Minibinder design against UPF0102 protein CMI26_00155

The starting design is a 90-residue minibinder directed at the UPF0102 protein CMI26_00155 from an Opitutae bacterium. Every structure and binding outcome here is a computational prediction, and none comes from an assay.

Target sequence: MALKSWLDQTLLQRFIESIYWRIIGLSNDANRAERGRYGEWLSCRFLKGKGYYVLFANWRNPKDRRDEIDLICKDKEVLVFVEVRARSTSSLVSGYDSLTPRKRRALLRACKSYLNQRKQRPKHFRLDIIEVDLPAGTEGKPEIFHHENIALFPHRFH

Starting binder: MEDFTEEELKEILDFVNNLSDEFKEKLPEIIKEVKNKSGSGSKKIEIPLSDDLVVYVEAYNDKDDEDNFIYLKAIFYSKKTKKKFEVDLD

Computed backbone of the complex, before any changes:
């Protein structure tokens, strides 16, 4: 087989999963990793339905693979970084408070890296959080909670 | 519903569960082809699933400077009903 290992396997996996999820939905016995990929897939579809243009899913900084961003999109002229998360608790947690300081610092570094690698720096950009609530094996539909413009960037960075 | 019959949906799922070696080789090739174009472009693979059902797998590269923005799509088409069922793969 002359296919490149990680890219070809990831591509085939996404191909299979996307078609299956579109027709059937998430399997009742899906493991945590599949549930995470499903949530990201739903988020991407949700944003496309809102008219966003998705530039990257699962972006990694080519200069430092530790820098990751779940989705990078455009809402008209605004560049939108998106962090996708499972709902962490039933009633008390919102997307605004779900990020630890360590995660915020890591996300800020990743977003800065992306911005600094653009030939033309985007004039307007923001962070959004999407929370995905996936029902466990019941008839409930997935729910998407979109929290726009979460504070991440220092004032003078704009 | 997507206006596809239960039989047609079964044929689609059978295709997904039994991807051919030819398809597995061709998909990376069309992605490479669109990356090698001087600008934005697309390339499709046509795969007949039955006499009345075909899938088109499209790779589109929306190129910007040195960045490649690869989009994959599967388009299932019923020749019998003239209906389409599209799936974005990322």
């Amino acid at each position: 087989m002359a296919l490149k290992s990680w890219l070809d396997q990831t591509l085939l996996q996404r191909f299979i999963e996307s078609i299956y999820w579109r027709i059937i939905g998430l399997s009742n016995d899906a493991n945590r990793a599949e549930r995470g990929r499903y949530g990201e897939w739903l988020s991407c579809r949700f944003l496309k339905g809102k008219g966003y243009y998705v530039l990257f899913a699962n972006w990694r900084n080519p200069k430092d693979r530790r820098d990751e961003i779940d989705l990078i999109c455009k809402d008209k002229e605004v560049l939108v970084f998106v962090e996708v998360r499972a709902r962490s608790t039933s009633s008390l947690v919102s997307g605004y408070d779900s990020l630890t300081p360590r995660k915020r610092r890591a996300l800020l570094r990743a977003c800065k890296s992306y911005l600094n690698q653009r030939k033309q720096r985007p004039k307007h950009f923001r962070l959004d959080i999407i929370e995905v609530d996936l029902p466990a094996g019941t008839e409930g539909k997935p729910e998407i909670f979109h929290h726009e413009n979460i504070a991440l960037f220092p004032h003078r960075f704009h | 519903m997507e206006d596809f019959t239960e039989e047609e949906l079964k044929e689609i799922l059978d295709f997904v569960n039994n991807l051919s070696d030819e398809f597995k080789e061709k998909l990376p090739e069309i992605i490479k082809e669109v990356k090698n174009k001087s600008g934005s472009g697309s390339k499709k693979i046509e795969i007949p699933l039955s006499d009345d059902l075909v899938v088109y797998v499209e790779a589109y590269n929306d190129k910007d400077d040195e960045d490649n923005f690869i989009y994959l799509k599967a388009i299932f088409y019923s020749k019998k009903t003239k209906k389409k069922f599209e799936v974005d793969l990322d």

The binder sits across two parts of the target. The first is a largely hydrophobic helical stretch, where target L11, L12, F15, I16, I19, I23 and I24 meet binder helices 1 and 2 and the face of the binder's sheet. Target F15 is surrounded by binder F15, L19, F23, V57 and L89. The second is a target strand, where binder F69 lies on L55 and F56, and binder D62 and Y71 hydrogen-bond to Y53. Salt bridges join binder D67 to target R118 and binder D88 to target K48.

Each mutant is built on the running best and compared with it. Mutations are always in the binder.

Mutant 1. The modeled complex suggests that F23Y loosens binding relative to the starting design. Binder F23, in helix 2, rests on target F15, whereas the tyrosine holds no lasting contact. Binder F15 also leaves target F15, although binder L72 reaches it and binder L89 picks up target R14. The added hydroxyl is probably hard to accommodate among hydrophobic side chains, where it has little to hydrogen-bond with. F23 stays.

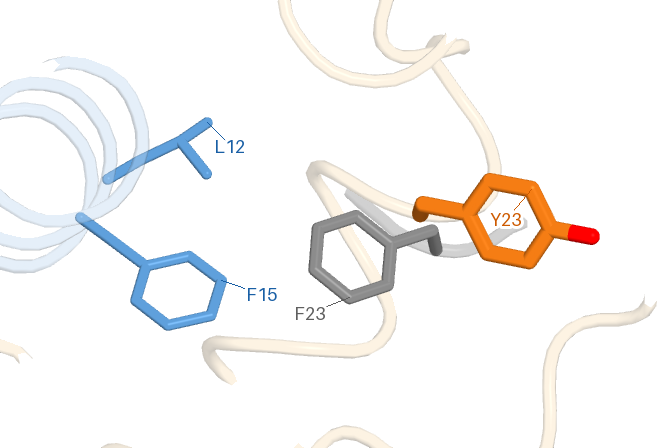
F23Y beside target L12 and F15, with the old side chain in gray, the new one in orange and target residues in blue. Only one of the repeated predictions is pictured each time, with dashes for its possible hydrogen bonds; some don't hold up in repeat predictions, and the text doesn't count them.

Mutant 2. Against the running best, E86W/V87L loses heavily on predicted affinity. Both positions are in strand 4: binder E86 only grazes target R22, while binder V87 fits against target S18, I19 and R22. The mutant cannot be placed reliably, so there are no new contacts to read. Extra bulk may crowd the target helix, and leucine suits a strand less well than valine, but the two effects cannot be separated. Neither mutation is kept.

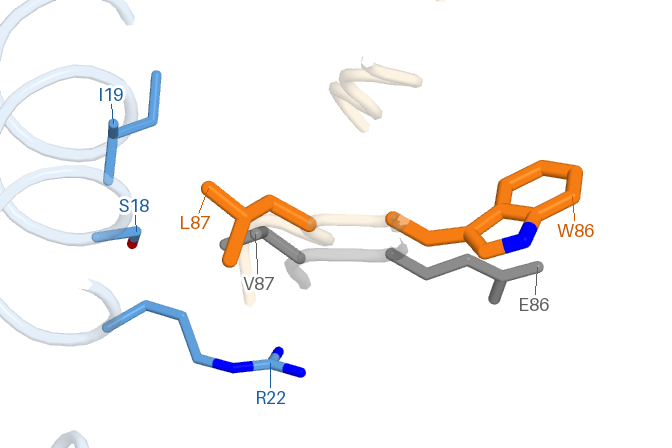
E86W/V87L with target S18, I19 and R22.

Mutant 3. For F23W/L27F, the prediction is weaker binding than the running best. In helix 2, tryptophan at 23 gives up the contact with target F15. Phenylalanine at 27 lies on target L12 and F15, where the leucine lay on target L11, and binder L19 loses target F15. Two larger rings seem to rearrange this cluster without improving its fit. The pair is dropped.

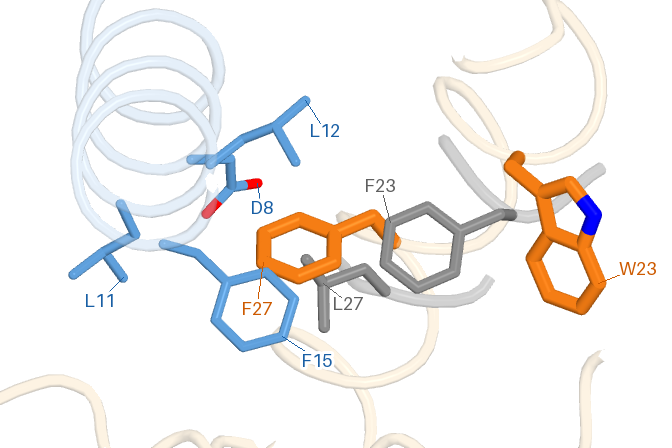
F23W/L27F with target D8, L11, L12 and F15.

Mutant 4. Modeling suggests that E2D/I12F weakens binding. Binder position 2, in a loop, stays clear of the target with either acid. Binder I12, in helix 1, sits against target I23, which the phenylalanine only brushes. Binder F15 and L19 both lose target F15, despite new contacts from binder V16, A74 and L89 to target Y20, F15 and R14, respectively. A poorly fitting ring at 12 is the likelier cause, though it is not tested alone. The starting design remains the running best.

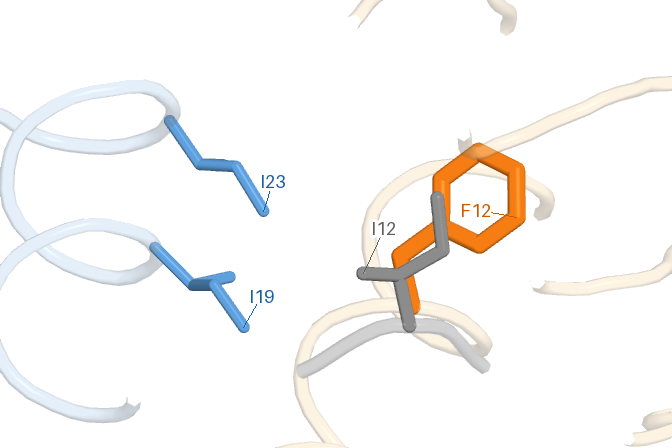
I12F with target I19 and I23.

Mutant 5. The V57Y/F85Q variant falls far behind the running best in computed affinity. Binder V57, in strand 2, touches target F15, and binder F85, in strand 4, covers target R22 and I23. No dependable pose emerges for the mutant. One mutation puts a large ring with a hydroxyl into the cluster around target F15, and the other replaces a hydrophobic surface with an amide. Either could account for the loss, and both are discarded.

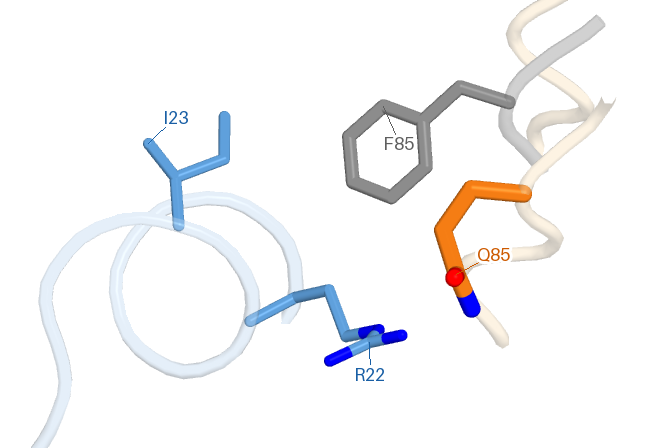
F85Q with target R22 and I23.

Mutant 6. With E25D, predicted binding is essentially unchanged. Neither glutamate nor aspartate at this helix 2 position keeps a contact with the target. Shortening a free side chain while preserving its charge plausibly leaves the interface as it was. E25 is retained.

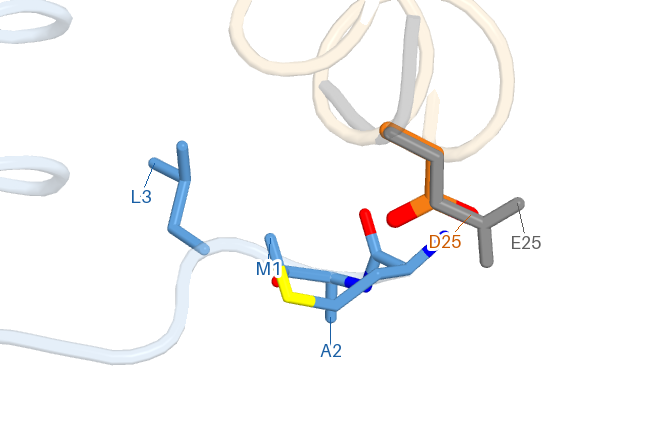
E25D near target M1, A2 and L3.

Mutant 7. The model suggests that L13W/V16W greatly loosens binding. These helix 1 residues mesh with the target helix, binder L13 against target I23 and I24, and binder V16 against target I16 and I19. With two tryptophans, the binder's placement becomes uncertain. The helices probably sit too close together for that much bulk, though the pair does not show whether one alone would fit. Both original residues stay.

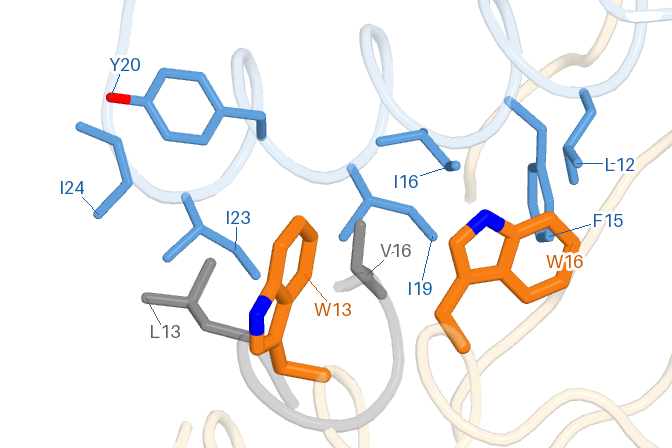
L13W/V16W with target L12, F15, I16, I19, Y20, I23 and I24.

Mutant 8. Against the running best, I31N/D90I roughly ties on predicted affinity. In helix 2, asparagine at 31 still touches target L11, as the isoleucine did. At the C-terminus, binder D90 skims target R14, C44, K48 and A57. The isoleucine there nestles against target W41, C44 and A57 and makes a backbone hydrogen bond to target R14. Binder L27 gains target L12 and F15, but binder F69 leaves target F56, and binder Y71 loses its hydrogen bond to the backbone of target V54. Gains and losses may cancel, and the pair is not adopted.

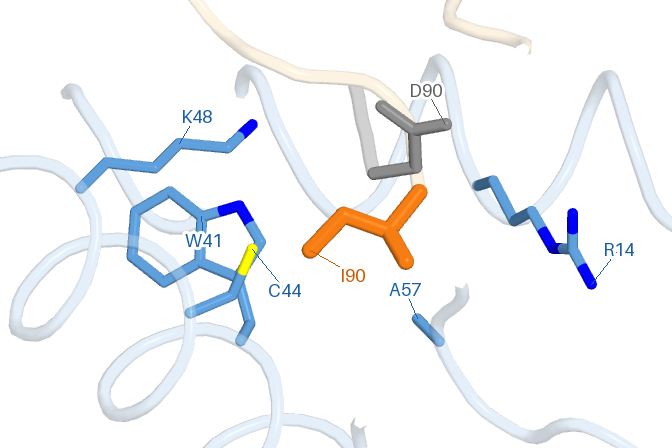
D90I with target R14, W41, C44, K48 and A57.

Mutant 9. For D64F/L89A, the prediction is stronger binding than the running best. Binder D64, in strand 2, has no stable partner, whereas the phenylalanine lies on target L55. In the C-terminal loop, binder L89 touches target F15, and the alanine touches target R14 instead. Binder L19 and F23 gain target L12, and binder E66 reaches target K119. Binder L19 loses target F15, binder K24 loses target L12, and binder Y71 no longer hydrogen-bonds to target Y53. Covering a leucine with an aromatic ring is a plausible source of the gain, but the smaller residue at 89 could also ease packing, and neither is isolated. Both mutations carry forward as the new running best.

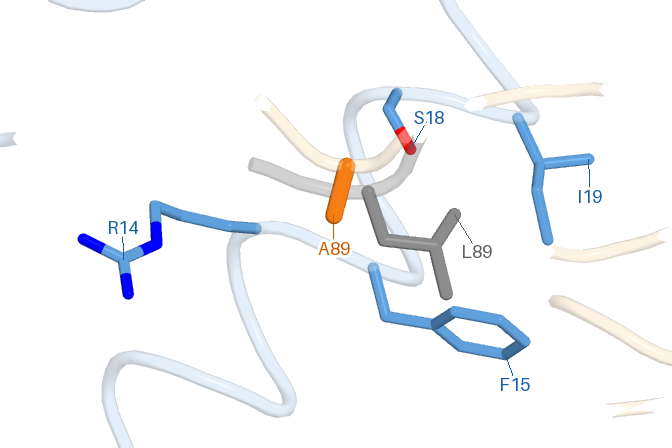
L89A with target R14, F15, S18 and I19.

Mutant 10. The modeled result for L72N is a severe loosening of binding. Binder L72, in strand 3, contacts target L11 and F15 in the running best, and the asparagine mutant has no trustworthy pose. Because the two side chains are similar in size, this single mutation points to polarity: an amide probably pays to shed water here and gains little in return. It may also unsettle the binder's own sheet. L72 stays.

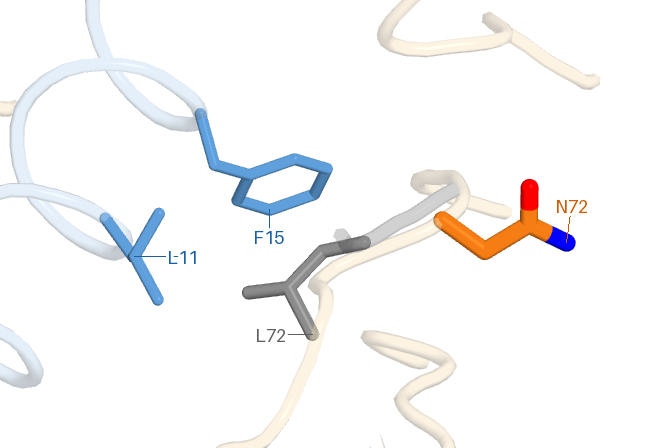
L72N with target L11 and F15.

Mutant 11. The D67M variant trails the running best on predicted affinity. Binder D67, in strand 3, lies against target F56 and forms a salt bridge with target R118. Methionine does neither and touches target P62 instead. The hydrogen bond from binder D62 to target Y53 disappears, binder F64 moves from target L55 to R118, and binder D65 loses target K119. The acid appears to hold this whole edge in register, so it is kept.

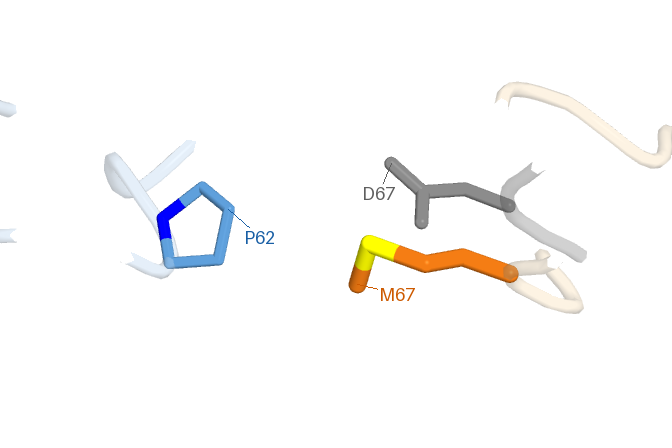
D67M with target P62, with the old binder laid onto the new pose.

Mutant 12. With F64W, computed binding stays about level with the running best. The tryptophan retains the contact with target L55 and extends to target K74, while binder D65 gains a salt bridge with target R118. The site evidently has room for a larger ring, but the added contacts bring no clear benefit. F64 is retained.

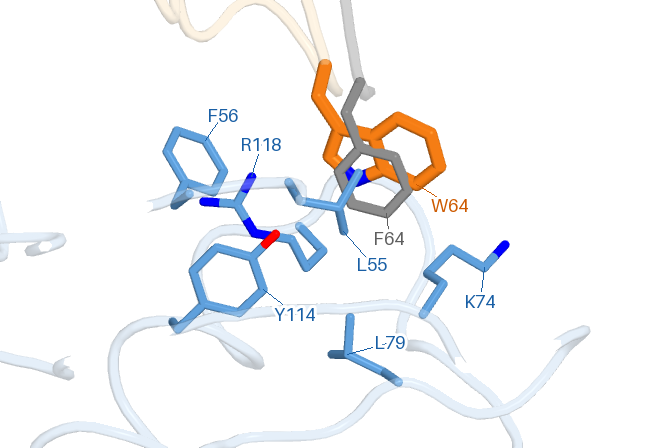
F64W with target L55, F56, K74, L79, Y114 and R118.

Mutant 13. The modeled complex suggests that F23L/F64L loosens binding. Binder F23 contacts target L12 and F15 in the running best, but leucine only grazes F15. Leucine at 64 likewise makes only glancing contact with target L55 and K74. Binder A89 gains target F15 and binder D88 makes a backbone hydrogen bond to target S18, without making up the difference. Leucine seems to lack the reach of a ring at both sites, although their shares of the loss are unknown. Both phenylalanines stay.

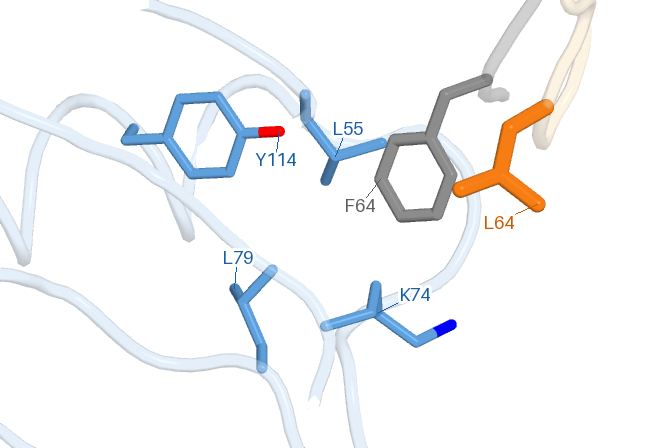
F64L with target L55, K74, L79 and Y114.

Mutant 14. Against the running best, E25G is about even on predicted affinity. Binder position 25 has no persistent contact before or after, and elsewhere binder D88 gains a backbone hydrogen bond to target W41. Together with E25D, this suggests that the side chain contributes little in these designs. The glycine is not adopted.

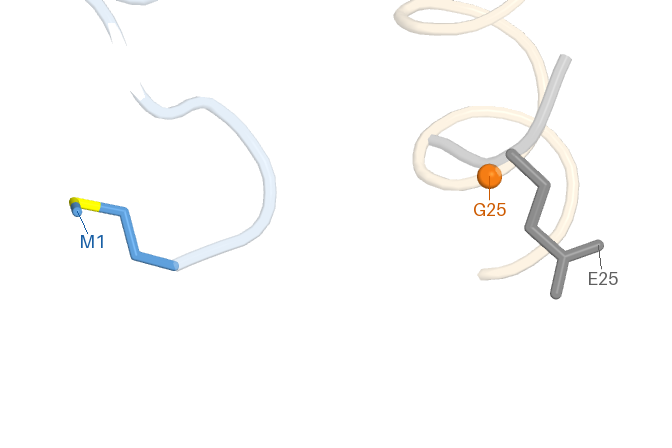
E25G near target M1.

Mutant 15. For L19T/E86Q, the prediction is weakened binding. Binder L19, in the loop between helices 1 and 2, spans target L12 and I16, while the shorter, more polar threonine reaches only I16. Glutamine at 86 brushes target R22 just as the glutamate did. Binder A89 gains target F15, and binder D65 loses target K119. Reduced hydrophobic cover at 19 is a reasonable explanation, though removing a negative charge near target R22 may also matter. Neither mutation is kept.

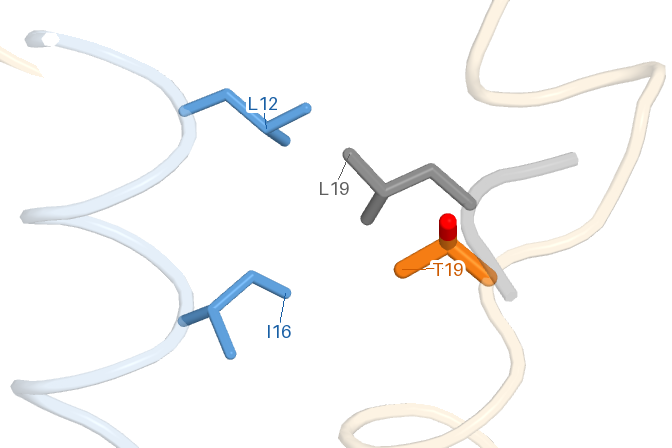
L19T with target L12 and I16.

Mutant 16. The model suggests that P28A greatly tightens binding. Binder P28, in helix 2, touched target D8 at the start but has no steady contact in the running best. The alanine settles against target L3. Binder K24 regains target L12 and binder F69 adds target V54 and A57, while binder L19 and F23 let go of target L12. Proline lacks the amide hydrogen needed for a helical hydrogen bond, so alanine may allow a more regular helix that pairs better with the target's N-terminal helix. That would help explain so large an effect from so small a side chain. P28A is kept.

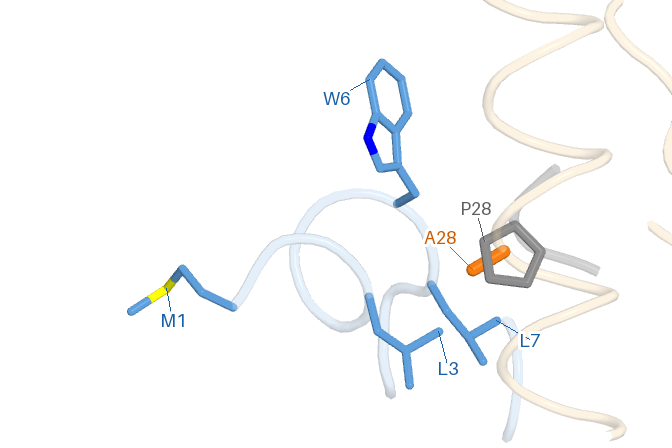
P28A with target M1, L3, W6 and L7.

The best design overall is P28A/D64F/L89A. It is predicted to bind far better than the starting design, and its interface is modeled with confidence.

Final binder: MEDFTEEELKEILDFVNNLSDEFKEKLAEIIKEVKNKSGSGSKKIEIPLSDDLVVYVEAYNDKFDEDNFIYLKAIFYSKKTKKKFEVDAD

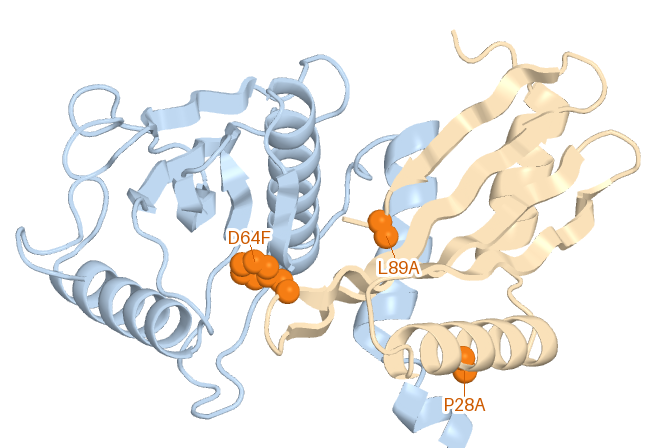
The whole final complex, with the target in pale blue, the binder in pale orange and the side chains that differ from the start as orange spheres.

The predictions favor a close-fitting hydrophobic surface against the target's helical stretch from L11 to I24. Binder F15, F23, V57, L72 and A74 gather around target F15, while binder I12, L13, V16, L19, F76, F85 and V87 cover the rest of the patch. Position 72 wants a nonpolar side chain, and every mutant that replaces F23 fares worse. Added bulk at 12, 13, 16, 57 and 87, and polar residues at 19 and 85, are best avoided, with the caution that each is tested only in a pair.

In helix 2, the predictions favor alanine over proline at 28. In the final model this helix lies along target L3, W6 and L7, using binder K24, E25, L27, A28, K32 and K35. Position 25 tolerates change before P28A, but that may not hold now that it touches target L3.

On the target strand, the predictions favor aromatic cover of L55, with phenylalanine or tryptophan at binder 64 beside binder F69, and alanine at 89 accompanies the ring at 64 in the improved designs. Acids complete the rim: binder D62 hydrogen-bonds to target Y53, binder D65 and D67 pair with target R118, binder D88 with target K48, and binder D90 with target R14. Of these, D67 has the most direct support, since trading it for a hydrophobic residue alone lowers predicted affinity.